Tuning a minibinder against ribosomal protein uS7

The target, a small ribosomal subunit protein uS7 domain-containing protein: MKKIQQKTETNPLSVLRQAIRGVTPDIAVKARRVGGSTHQVPIEIGSTQGKALAIRWLLGASRKRPGRNMAFKLSSELVDAAKGSGDAIRKKEETHRMAEANRAFAHFR

The starting design, an 87-residue minibinder: MSSRSRRRRRELTPEEEREIREWARLMLRHPDSFEVLLDVLEFLMKNNNSDARRKLRRLRRAIRAKNPSLENIIEVLAEFVRAHKAQ

The site is mostly helical, combining greasy target residues such as Leu13, Ile20, Ile55 and Leu74 with basic ones such as Arg17, Lys51 and Arg56. The binder meets it mainly with its first two helices. All structures and binding outcomes here come from computation, not measurement. Each mutant is built on the current lead, the best design so far, and compared with it.

With E22Q, the binder is predicted to bind less tightly. Glu22, in its first helix, only grazes target Thr48, and the mutant cannot be placed reliably. Glutamine keeps the shape but drops the charge, which may matter near target Lys51.

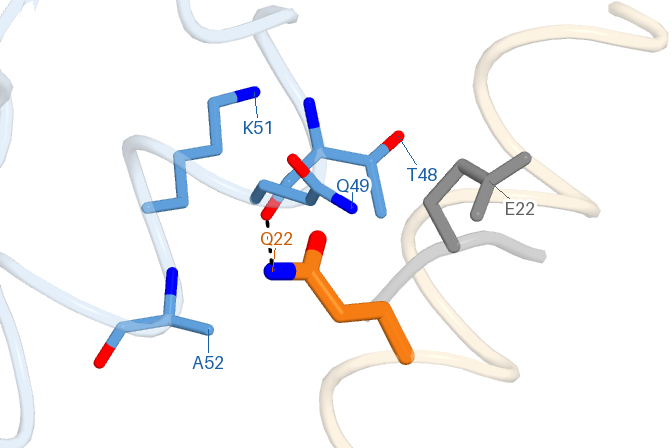
E22Q beside target Thr48 and Lys51, with the old side chain gray, the new one orange and target residues blue. Here and below, any dashes link polar atoms that lie close in one sampled model; some don't hold up in repeat predictions, and the text doesn't count them.

If L26W+V36E+M45L is made, binding is likely to be poorer. Binder Leu26 rests against target Thr48, Lys51 and Ala52, Val36 brushes target Leu59, and Met45 covers target Pro12 and Leu13. The mutant's position is uncertain, and the added bulk, added charge and altered shape cannot be judged separately.

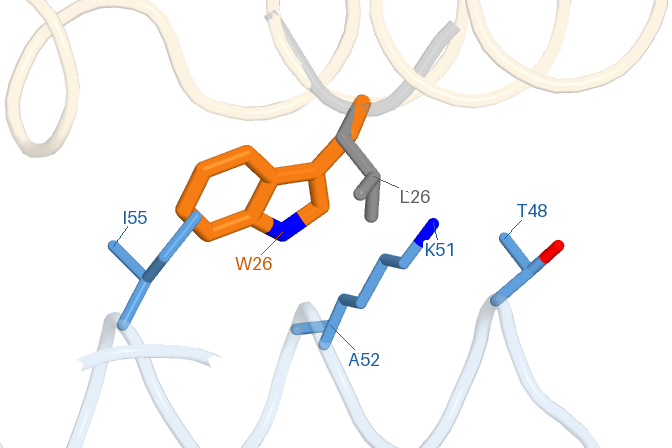
L26W laid onto the earlier pose, near target Thr48, Lys51 and Ala52.

The predicted consequence of W23L is weakened binding. Trp23, in the binder's first helix, spans target Ile20, Lys51 and Ile55. No dependable arrangement emerges with leucine, which is still greasy but may be too small to replace a flat ring.

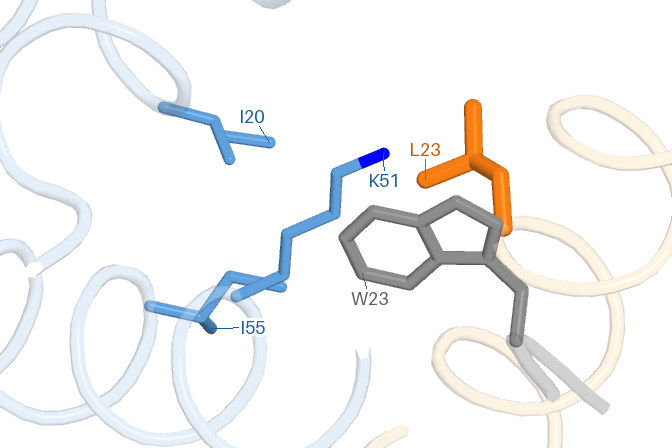
W23L with target Ile20, Lys51 and Ile55.

After L44R, the modelled binder holds on about as tightly as the current lead, which stays. Leu44, in the second helix, lies against target Ser75. Arginine keeps that contact, adds a hydrogen bond to it and reaches target Pro12, while binder Glu22 bonds to the backbone of target Thr48. These extras bring no clear gain.

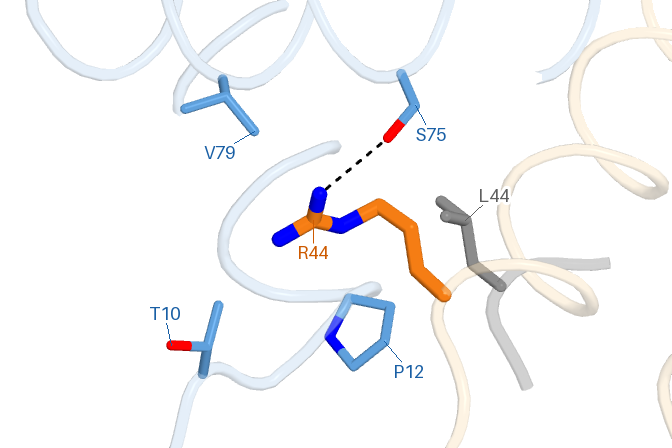
L44R with target Pro12 and Ser75.

With L26H, the binder is expected to bind less tightly. Leucine fits against target Thr48, Lys51 and Ala52, whereas the histidine mutant has no trustworthy placement. A polar ring may suit those carbon surfaces less well.

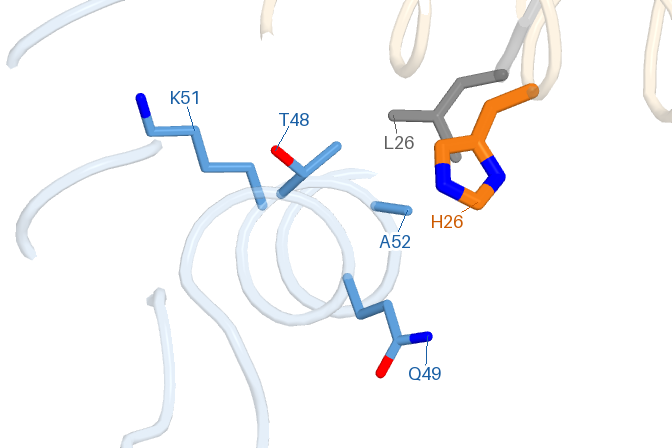
L26H with target Thr48, Lys51 and Ala52.

If E19R+L37S+Q87D is made, binding is likely to be poorer. Binder Glu19 forms a salt bridge with target Lys51, Leu37 lightly touches target Leu16 and Leu74, and the terminal Gln87 meets target Asn11. The mutant docks uncertainly. Reversing a paired charge is a plausible cost, but no replacement is isolated.

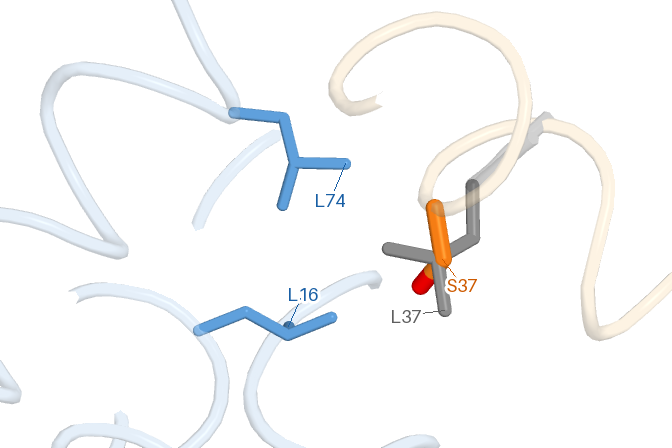
L37S laid onto the earlier pose, near target Leu16 and Leu74.

The predicted consequence of L44K is preserved binding, and the lead is unchanged. Lysine, like arginine, has a carbon stem that might stand in for leucine against target Ser75. This complex is too uncertain to confirm that.

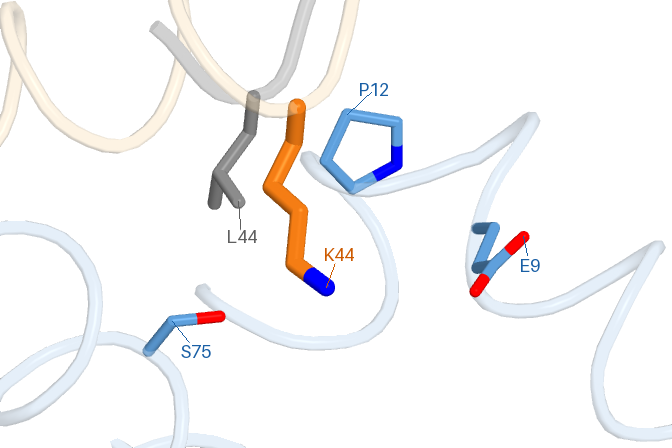
L44K with target Pro12 and Ser75.

After S33E, the modelled binder holds on more tightly, and this mutant becomes the current lead. Ser33, in the second helix, scarcely reaches target Leu59, while the longer glutamate settles against it. Its negative charge may also suit nearby target Arg56.

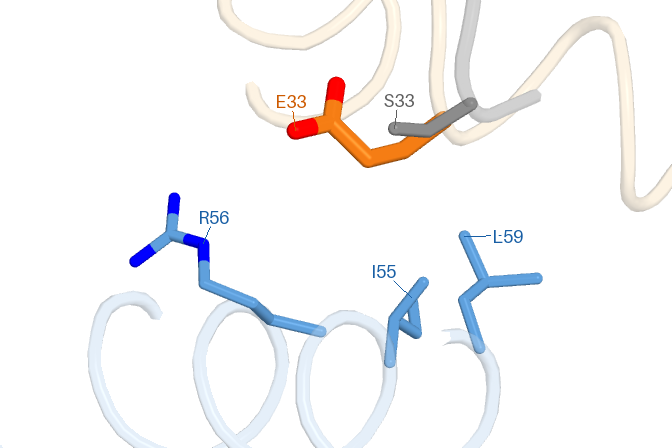
S33E with target Ile55, Arg56 and Leu59.

With F43L+N48H+F80S, the binder is predicted to bind far less tightly. In the lead, Phe43 contacts target Ala71, the loop residue Asn48 hydrogen-bonds to target Gln5, and Phe80 in the fourth helix covers target Leu13. The mutant finds no convincing fit. Losing two aromatic rings could be costly, though the effects are entangled.

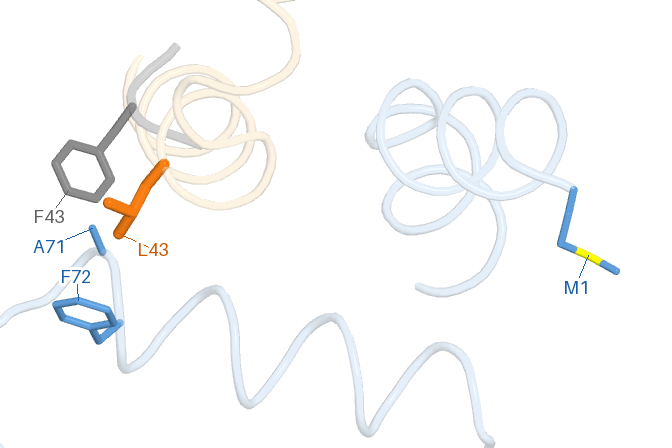
F43L with target Ala71 and Phe72.

If L38Y is made, binding is likely to be much poorer. Binder Leu38 has no consistent contact with the target, and the mutant's placement is unresolved, so contacts do not explain this. Tyrosine might disturb the binder's own packing.

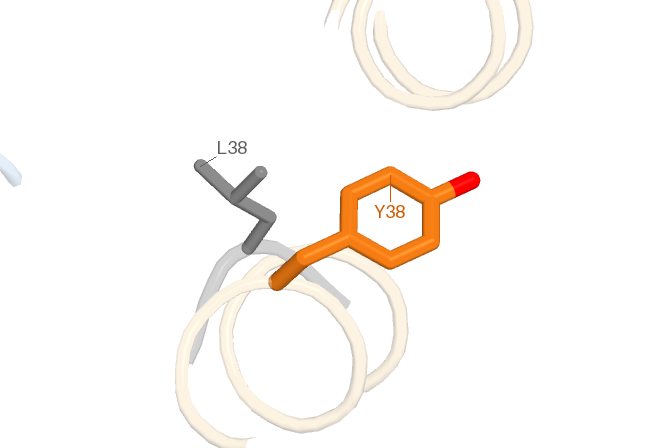
L38Y, with no target residue close enough to be drawn.

The predicted consequence of E33R+F43L+N48G is greatly weakened binding. It replaces the binder residues that touch target Leu59, Ala71 and Gln5, and yields no reliable complex. A positive charge near target Arg56 may hurt, but so may the other two replacements.

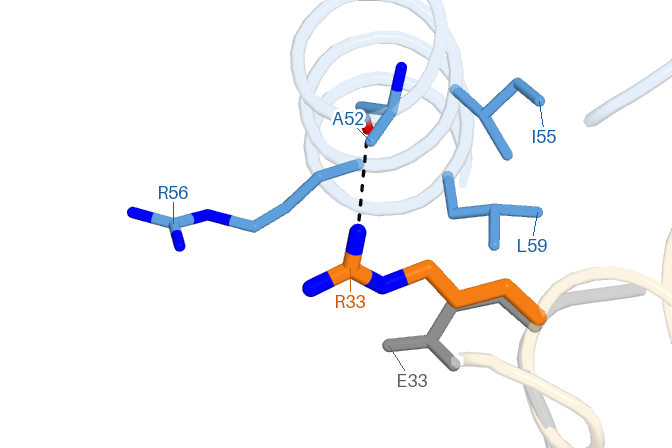
E33R with target Ile55, Arg56 and Leu59.

After E22L, the modelled binder holds on far more loosely. In this lead, Glu22 hydrogen-bonds to target Ser47 and the Thr48 backbone, and lies along target Lys51, forming a salt bridge. Leucine's side chain can make none of those polar bonds, and where the mutant sits is unclear.

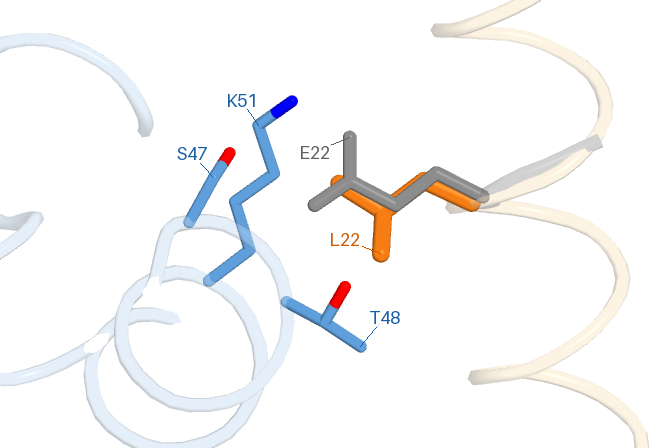
E22L laid onto the earlier pose, near target Ser47, Thr48 and Lys51.

With W23D, the binder is expected to bind less tightly. Aspartate trades the ring's contacts with target Ile20, Lys51 and Ile55 for salt bridges to target Arg17 and Lys51. The binder shifts: its Glu33 reaches target Ile55 and its Leu41 target Pro12, but its Leu26 leaves target Thr48 and Ala52. Charge pairing apparently cannot repay the lost packing.

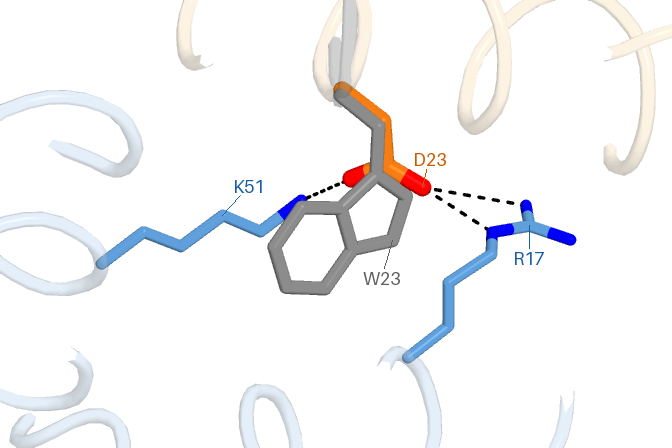
W23D with target Arg17 and Lys51, the old binder laid onto the new pose.

If E11R+V40A+L77F is made, binding is likely to be much better, and all three replacements enter the current lead. Binder positions 11, in a loop, and 77, in the fourth helix, make no lasting target contact before or after. At 40, in the second helix, valine touches target Ala71 and Leu74, while alanine touches Leu74 and Ser75. The binder shifts, bringing its Val36 onto target Leu74 and moving its Trp23 off target Lys51 and onto Leu16 and Arg17. The smaller residue may let the helix seat better, but the credit belongs to the set.

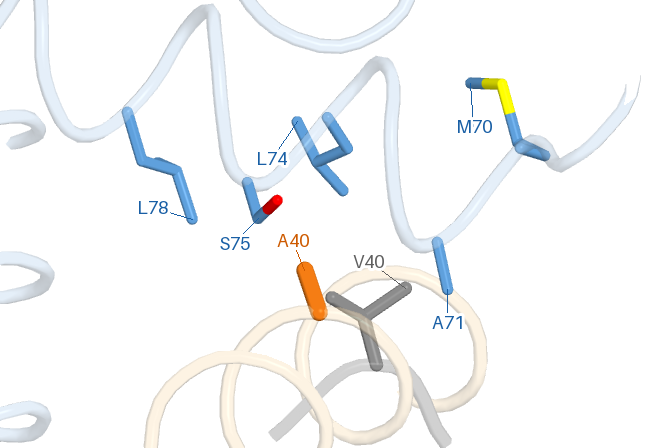
V40A with target Ala71, Leu74 and Ser75.

The predicted consequence of L44Y is greatly weakened binding. Binder Leu44 now contacts target Pro12 and Ser75. Tyrosine keeps Pro12 but exchanges Ser75 for Val79, and binder Ala40 picks up target Ala71. A rigid ring may fit poorly where flexible chains were tolerated earlier.

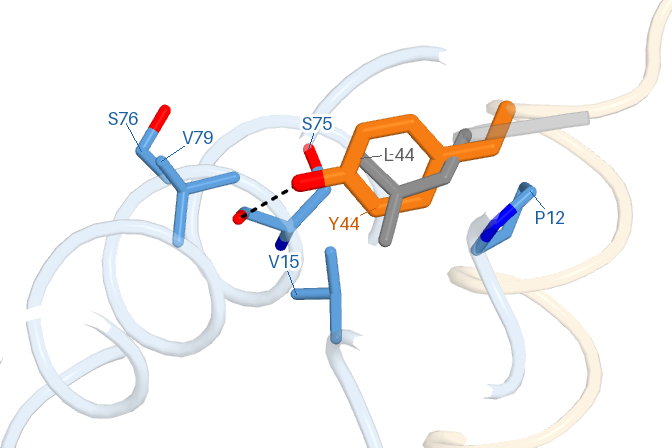
L44Y with target Pro12, Ser75 and Val79.

After L44S, the modelled binder holds on more loosely. Serine still touches target Pro12 and hydrogen-bonds to target Ser75. Binder Ala40 gains target Ala71 and swaps packing against Ser75 for a backbone hydrogen bond, while binder Val36 and His84 lose target Leu74 and Pro12, respectively. Serine seems too short to fill the space.

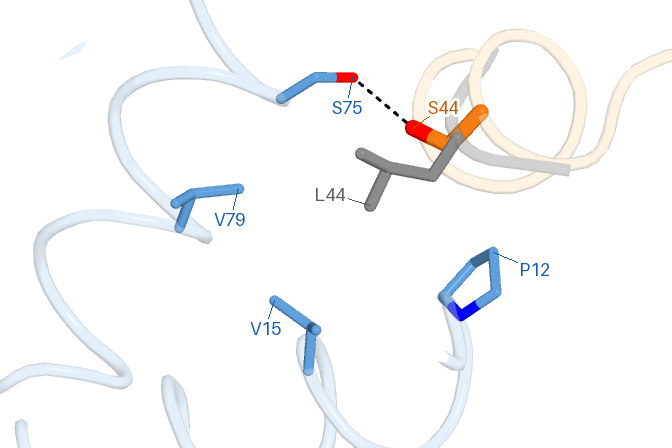
L44S with target Pro12 and Ser75.

With W23Y, the binder is predicted to bind more tightly, making this the current lead. Tryptophan contacts target Leu16, Arg17 and Ile20, whereas tyrosine contacts Ile20 and Lys51. Salt bridges appear from binder Glu19 to target Arg21 and from binder Glu33 to target Arg56. Binder His84 gives up target Pro12 for a backbone hydrogen bond to target Asn11. The slimmer ring may preserve aromatic packing while letting these polar pairs meet.

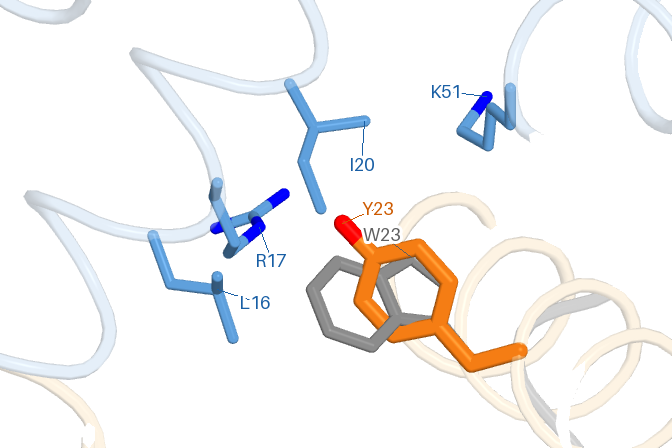
W23Y with target Leu16, Arg17, Ile20 and Lys51.

If E22M is made, binding is likely to be poorer. Methionine still lies along target Lys51 but loses the salt bridge and the hydrogen bond to target Ser47. Binder Leu41 gains target Leu16, yet the three polar links that arrived with W23Y vanish. Together with the glutamine and leucine results, this suggests the charge matters.

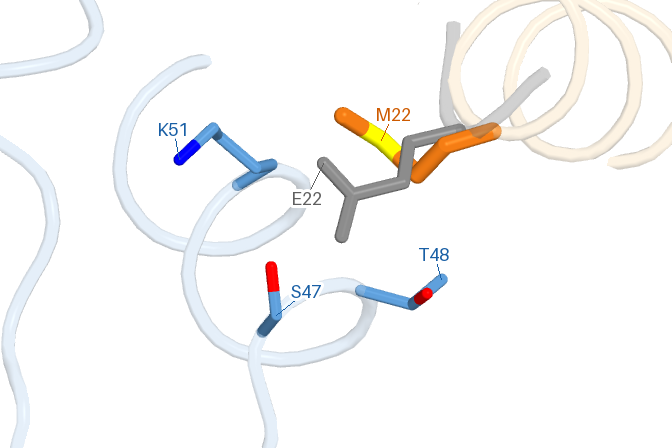
E22M with target Ser47, Thr48 and Lys51.

The predicted consequence of L37R+L41W+K85N is greatly weakened binding. Binder Leu37 nestles among target Leu16, Ile55 and Leu74, Leu41 covers target Pro12 and Leu13, and Lys85 skims target Asn11 and Leu13. The mutant has no credible docking. Charge and bulk in a greasy patch are likely culprits, though neither is tested alone.

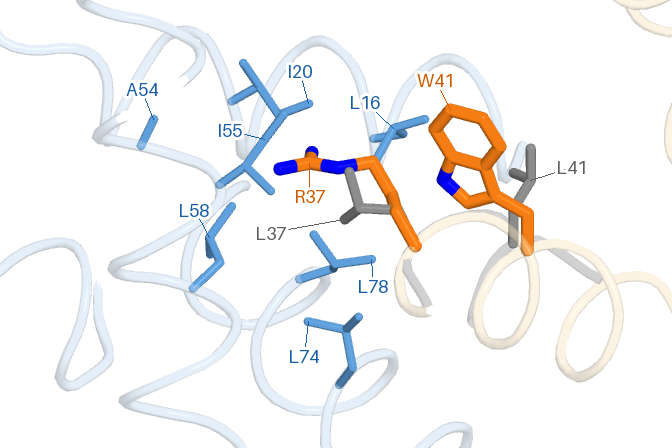
L37R+L41W laid onto the earlier pose, near target Leu16, Ile55 and Leu74.

The best design overall carries E11R+W23Y+S33E+V40A+L77F. It is predicted to bind far better than the start, with a confidently modelled interface.

Its sequence: MSSRSRRRRRRLTPEEEREIREYARLMLRHPDEFEVLLDALEFLMKNNNSDARRKLRRLRRAIRAKNPSLENIIEVFAEFVRAHKAQ

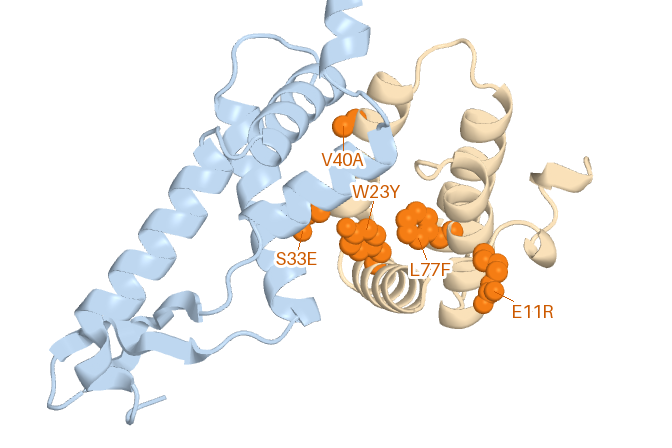
The final complex, target pale blue and binder pale orange, with side chains that differ from the start as orange spheres.

The predictions favor a greasy center flanked by acids. The binder's second helix supplies most of that center through Phe34, Val36, Leu37, Leu41, Phe43, Leu44 and Met45, with Phe80 and Val81 covering target Leu13. Position 44 does well with leucine and tolerated long, flexible chains in the starting design. A small alanine at 40 is favored, though only tested alongside Arg11 and Phe77. In the first helix, 23 prefers an aromatic ring, tyrosine above tryptophan, and 26 prefers leucine to histidine.

Around the center, the models favor binder glutamates at 22, facing target Ser47 and Lys51, and at 33, facing target Arg56 and Leu59. Binder Glu15 and Glu19 also pair with target arginines. They disfavor neutralizing 22, putting leucine or aspartate at 23, placing serine or tyrosine at 44, and introducing tyrosine at 38, even though that position makes no regular contact with the target.